Biochemist: The target is aminopyrimidine aminohydrolase from Bacillales.

Target sequence: MSFTQYLREKADSIWQANHKHPFVQEIGSGTLDIEAFKYYMKQDYLYLIEYSRVFALGAVKAPDLETMAIFSNYLQSTLNEEMALHRSYAKRLGISEEELENEEPAATTLSYSSYMISEAQKGSLAHLIAAILPCAWSYAEIGQTLATIPGAMDHPNYGEWVQMYQSEEFAEIANWLKQQLDSLTASVNEKEKEQLEAIFIRSSQFEYLFWEMSYQQRSWT

Starting minibinder sequence: MIFALLRRAIQKVSGSSDYDLYRLRNGGLYLVEAPDGDAYLISVRRNPDSTSTSPLDVEARYNVEIRRLTPEEVAEIKREYFGQ

Computed backbone of the complex, before any changes:
Amino acid sequence: MSFTQYLREKADSIWQANHKHPFVQEIGSGTLDIEAFKYYMKQDYLYLIEYSRVFALGAVKAPDLETMAIFSNYLQSTLNEEMALHRSYAKRLGISEEELENEEPAATTLSYSSYMISEAQKGSLAHLIAAILPCAWSYAEIGQTLATIPGAMDHPNYGEWVQMYQSEEFAEIANWLKQQLDSLTASVNEKEKEQLEAIFIRSSQFEYLFWEMSYQQRSWT
Amino acid sequence: MIFALLRRAIQKVSGSSDYDLYRLRNGGLYLVEAPDGDAYLISVRRNPDSTSTSPLDVEARYNVEIRRLTPEEVAEIKREYFGQ
């Protein structure tokens, strides 16, 4: 069993909770309150900015030029194409560029993004990957599950979200990160594996809190 | 890495880095609207003959097709995909 397969098994209860969260379920059924989704889009925009900083840190910590180039390409793709897609989607939902640029992070958004940055800065490349892998991998898992629901990918408000996260290109990011983490942990001791597990579980818990924050449209309470 | 291909494709036809990008519901299909009013449909499909899994081999792993759109075609795409 690979280390990332082990991590997925250890996190199974919180990942099942993510899949079953009303926000996620209601994207699939098309019944989510549009104001909750708009709130999510604005907070996710802020999260995405901090997520891109982690790719920059990945390039700094890369052990060879190939890995450095791949993290650099993910940084560029996030800053340019992903942000452009996000702005375009937000605009079609009625969120102005001014609203996106003036959005303040909610407590959960700040805590999650600060946690990612902290773990990415203070640890090894493996610690960095353990911190961001739940975001990439759980979204791919959720997207693929929701794509099986008839009409989910065609919904006028939520279909674009489902199509993005069920896509092969999004799964590629998660698969590459899994391969890197498995390779980096082939010869690490049990103490380091326990640290990586704790980071992976905590980021998975932040994923759940992000859904809850978005569903309740909760800022600082 | 598909986004690097997308960026290069857009640069070849537009010369601008300031564009609106839309993901269409068909997977691997994008609408691009340039500031000069030109619009393009860009298709990115996996090359079935490639065995590479490297993110850096993106040009070997994917085929890119670019088609310039008329204003009528843009309006139809927006109605079909976004209900506009």

Structural biologist: All structures and binding outcomes here are computed by a model rather than measured.

Biochemist: What does M1R/R7Y do to the starting binder?

Structural biologist: It is predicted to weaken binding. The binder's M1 rests against the target's I70, N73 and Y74, whereas arginine only grazes I70, Y74 and E172. In the binder's first helix, R7 forms a salt bridge with target E81 and a hydrogen bond to the Q76 backbone. Tyrosine stays against E81 but loses both bonds. Placing charge by a hydrophobic patch or removing it beside an acid could each be costly. The starting design remains our template.

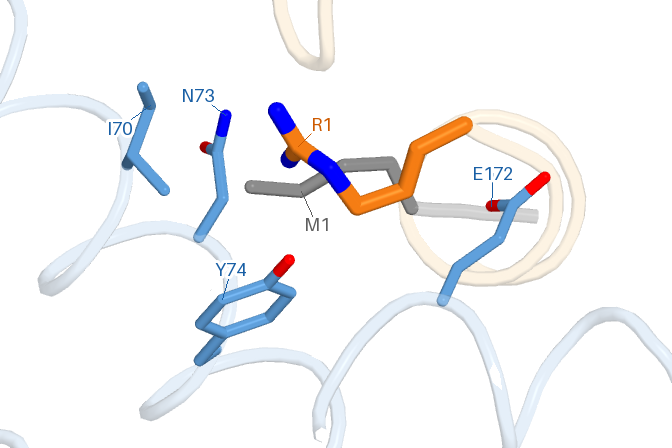
M1R near target I70, N73, Y74 and E172, with the old side chain gray, the new one orange and target residues blue. These views use one predicted model apiece and draw its polar contacts as dashes; only those that persist from model to model count as bonds in the text.

Biochemist: How about I2V?

Structural biologist: Predicted affinity is about the same. Valine, one carbon smaller, still meets target E169 from the first helix. Binder R25 loses a backbone hydrogen bond to target Q163, apparently at little cost. The template keeps I2.

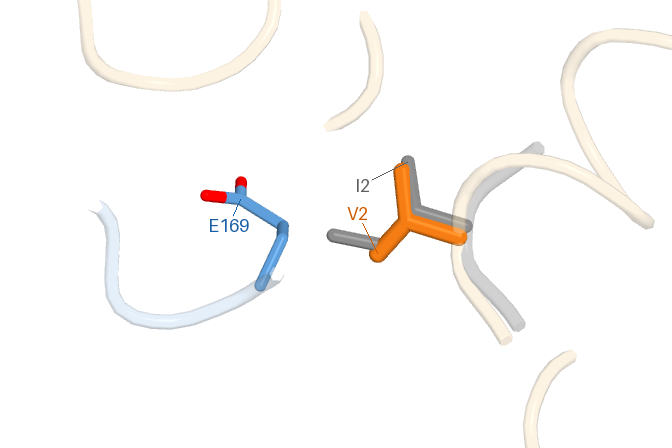
I2V beside target E169.

Biochemist: And A39S?

Structural biologist: Computed binding hardly moves. Neither alanine nor serine at this third-strand position makes lasting contact with the target, and the substitution is not kept.

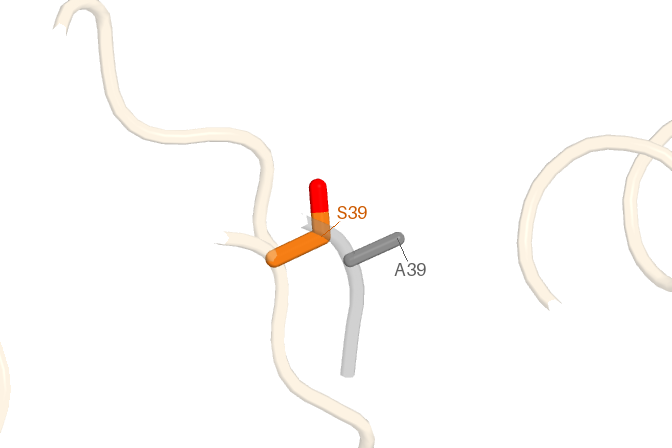
A39S, with no target residue close enough to draw.

Biochemist: What happens with K12A/A34F?

Structural biologist: Predicted affinity increases, and this candidate becomes the template. Position 12 in the first helix and position 34 in the second strand have no stable target contact before or after, although binder L6 now leans on target E81. Alanine favors helices, and phenylalanine might fill space within the binder, but the contacts neither explain the gain nor single out one substitution.

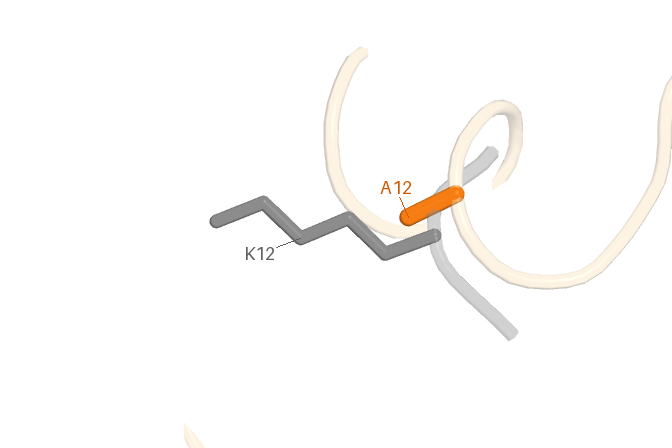
K12A, with no target residue near enough to show.

Biochemist: What does I2H/R7T do to that template?

Structural biologist: Computed binding goes down sharply. Histidine still lies against target E169. Threonine hydrogen-bonds to target E81, but cannot replace arginine's salt bridge and no longer reaches Q76. Binder F3 also loses target E82 and L85, while binder R46 trades its salt bridge with E168 for one with E172. Losing the long, positive side chain is a plausible cause, though histidine may contribute. Neither is retained.

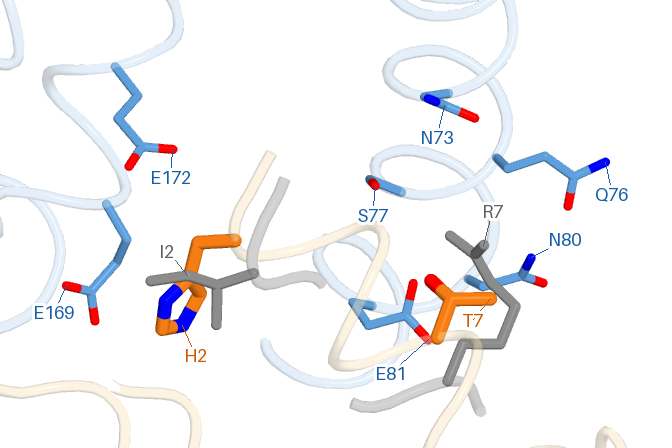
I2H/R7T among target residues including Q76, E81 and E169.

Biochemist: How does R8K fare?

Structural biologist: It leaves predicted affinity essentially unchanged. The swap preserves a positive charge at a first-helix position where neither residue steadily engages the target. The template stays as it is.

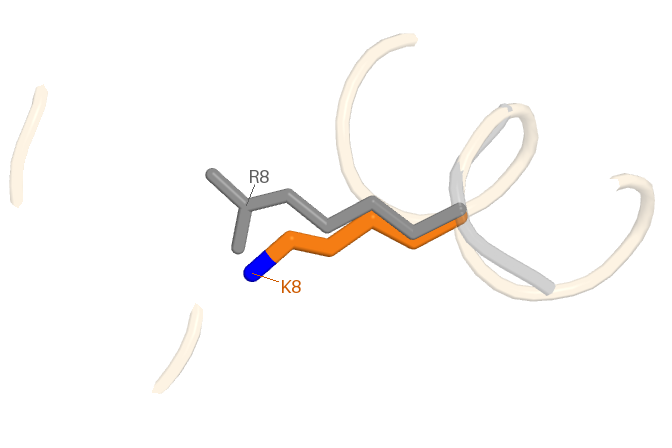
R8K, with no target residue within drawing distance.

Biochemist: What about P35Q/S43D/P55L?

Structural biologist: This candidate is far less likely to bind, by the model, which cannot place it reliably on the target. In the template, loop residue P35 and third-strand residue S43 lack persistent target contacts, while P55 nestles against the target's I70 and W176. Removing prolines could loosen the loops, and aspartate is often unfavorable in strands, but these effects cannot be separated. All three are dropped.

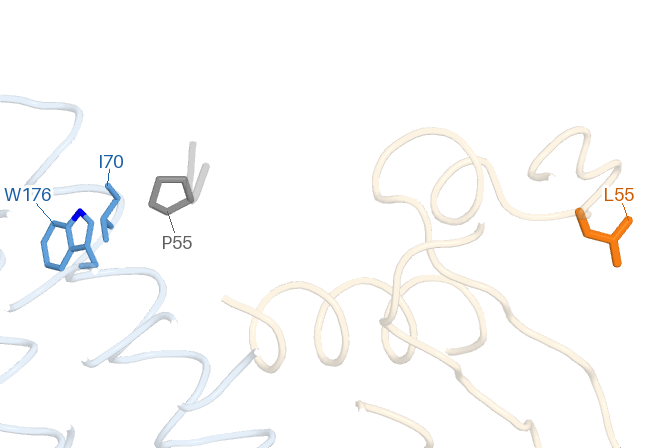
P55L laid onto the template's pose, beside target I70 and W176.

Biochemist: And F3H/L21W/L56F?

Structural biologist: Predicted affinity decreases steeply, with no trustworthy arrangement of the complex, so the template stands. All three original residues sit at the interface: F3 against target S77, E81, E82 and L85; first-strand L21 against E81, A84 and L85; and loop residue L56 against E66, A69 and I70. Histidine is more polar than phenylalanine, and the larger rings may not fit where the leucines do, though that is only inference.

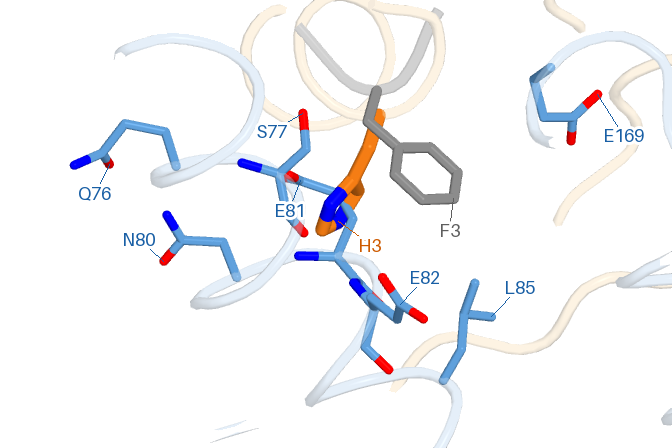
F3H overlaid on the template's pose, with target residues including S77, E81, E82 and L85.

Biochemist: What comes of L21Y/R46E/Q84D?

Structural biologist: It is predicted to diminish binding greatly, and its position on the target is uncertain. In the template's third strand, R46 pairs with target E168, so glutamate could turn attraction into repulsion. Tyrosine may crowd the site L21 occupies, while the binder's terminal Q84 only brushes target R92 to begin with. No single substitution can be blamed, and none carries forward.

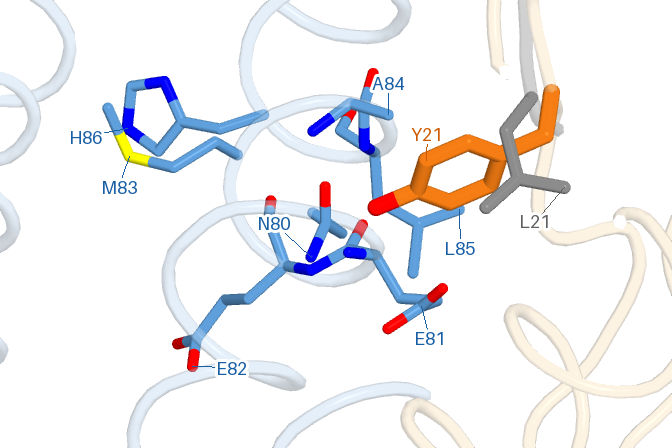
L21Y superimposed on the template's pose, with target residues N80 through H86.

Biochemist: What does A39S do with K12A/A34F in place?

Structural biologist: Computed binding again stays about level. Serine still finds no regular partner on the target, and the template keeps alanine.

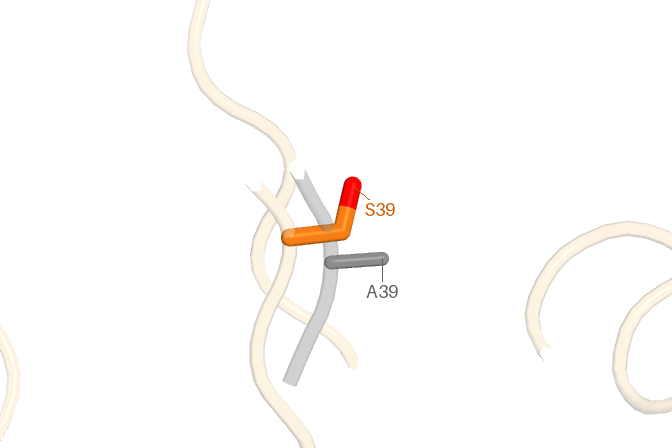
A39S, with no target residue close enough to appear.

Biochemist: How about A4L?

Structural biologist: It is predicted to strengthen binding. Alanine in the first helix only skims target S77, whereas leucine settles against target N73. The longer side chain probably fills a gap at the interface, since even a polar residue like asparagine offers surface to pack against. A4L joins the template.

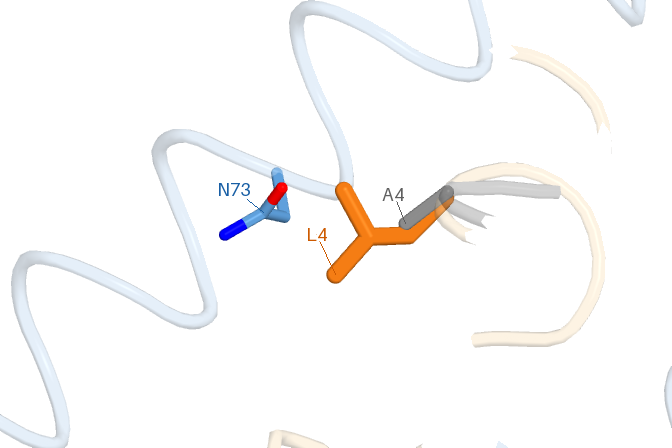
A4L next to target N73.

Biochemist: And M1F/L4K/Y62F?

Structural biologist: Computed binding goes down. Phenylalanine at position 1 keeps target I70 and Y74 and adds E172 and W176, but gives up N73. Lysine at position 4 still meets N73, and fourth-strand position 62 makes only glancing contact either way. Binder L56 also loses target A69. The contacts identify no clear culprit, and the template is unchanged.

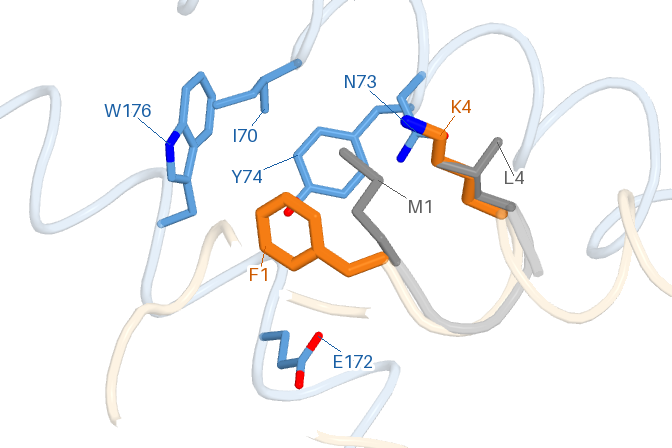
M1F/L4K with target I70, N73, Y74, E172 and W176.

Biochemist: What is the result for L5A/L6I/R8K?

Structural biologist: This candidate is more likely to bind, by the model, and becomes the template. None of the new first-helix residues holds a target contact, and position 6 gives up its contact with E81. Elsewhere, binder Y22 gains target S88, binder L56 gains N73, and binder Y62 hydrogen-bonds to E172, while binder L21 loses A84. Altered packing inside the binder may adjust its seating. R8K alone is neutral on an earlier template, which hints at L5A or L6I without isolating either.

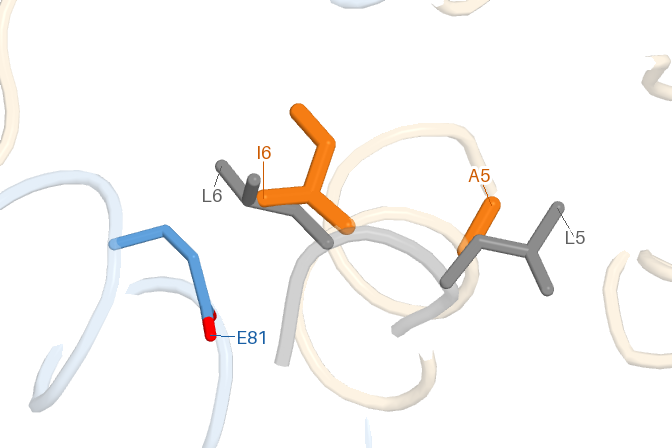
L5A/L6I near target E81.

Biochemist: What does L21I do?

Structural biologist: Predicted affinity decreases sharply. Isoleucine preserves the contact with target L85 and the backbone hydrogen bond to S88, but touches A84 in place of E81. That modest shift hardly explains so large a loss. Isoleucine branches closer to the backbone, so the site may demand leucine's particular shape, which would also fit the candidates carrying tryptophan or tyrosine here. L21 stays.

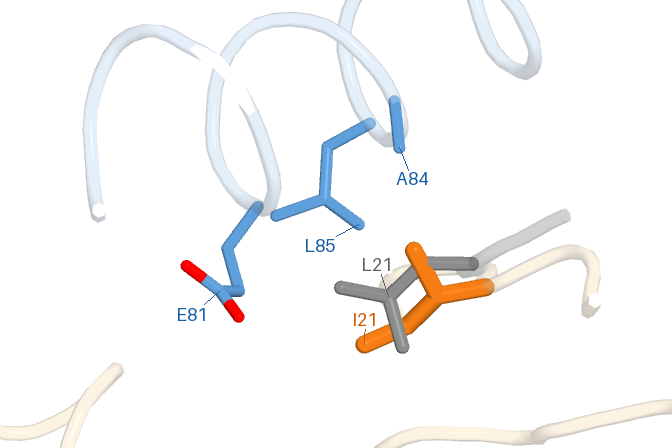
L21I beside target E81, A84 and L85.

Biochemist: How does L4V/R7K/F82M fare?

Structural biologist: It is predicted to diminish binding and is not adopted. Valine still meets target N73, and methionine in the second helix still meets target R92. Lysine remains against target Q76 and E81, but lacks the E81 salt bridge and the hydrogen bonds to N73 and S77 that R7 makes in this template. Other contacts shift too: binder M1 loses target I70 and E172, while binder Y19 gains a hydrogen bond to E81. Arginine's broad guanidinium group may matter beyond its charge, although R7K is not isolated.

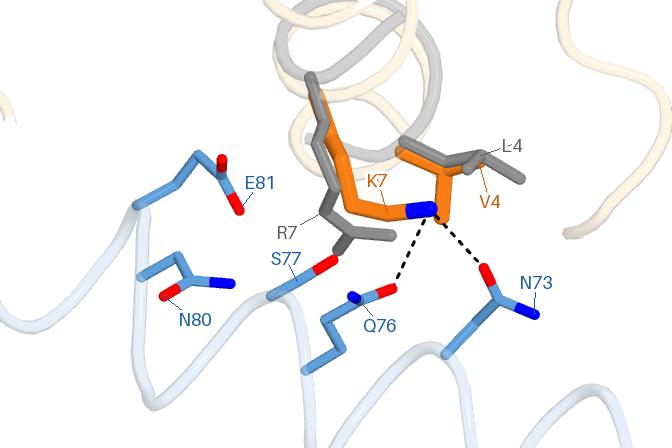
L4V/R7K with target N73, Q76, S77, N80 and E81.

Biochemist: Which design comes out best overall?

Structural biologist: The one carrying A4L/L5A/L6I/R8K/K12A/A34F. Its computed binding is far above the starting design's, and its interface is modelled with confidence.

Final sequence: MIFLAIRKAIQAVSGSSDYDLYRLRNGGLYLVEFPDGDAYLISVRRNPDSTSTSPLDVEARYNVEIRRLTPEEVAEIKREYFGQ

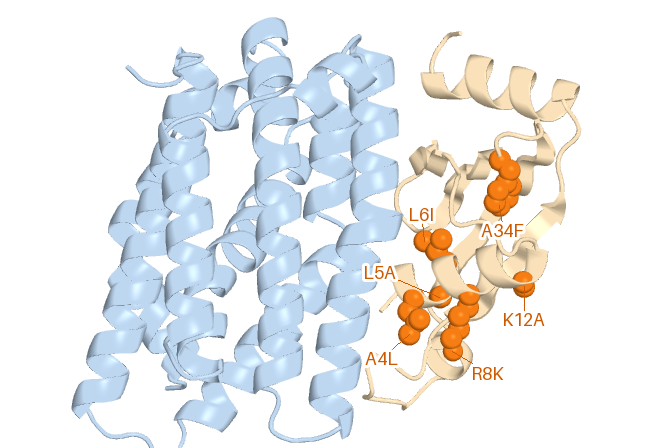
The whole final complex, with the target pale blue, the binder pale orange and side chains that differ from the start as orange spheres.

Biochemist: So what does this target want from a binder?

Structural biologist: The predictions favor well-fitted nonpolar side chains on two helical patches. Binder M1, L4, P55 and L56 cover the region around target I70, N73 and W176, while binder F3 and L21 cover the region around E81 and L85. The clearest evidence is for leucine over alanine at position 4 and over isoleucine at position 21.

The favored design also meets the target's glutamates with arginines: R7 with E81, R23 with E169, R46 with E168 and R61 with E172, supported by hydrogen bonds from binder Y30 and Y62. Substitutions away from the interface can boost predicted binding too, perhaps by adjusting the fold.

The predictions argue against reshaping L21. Less firmly, because those substitutions come in groups, they discourage replacing M1 or R7, reversing the charge of R46, or disturbing F3, P55 and L56.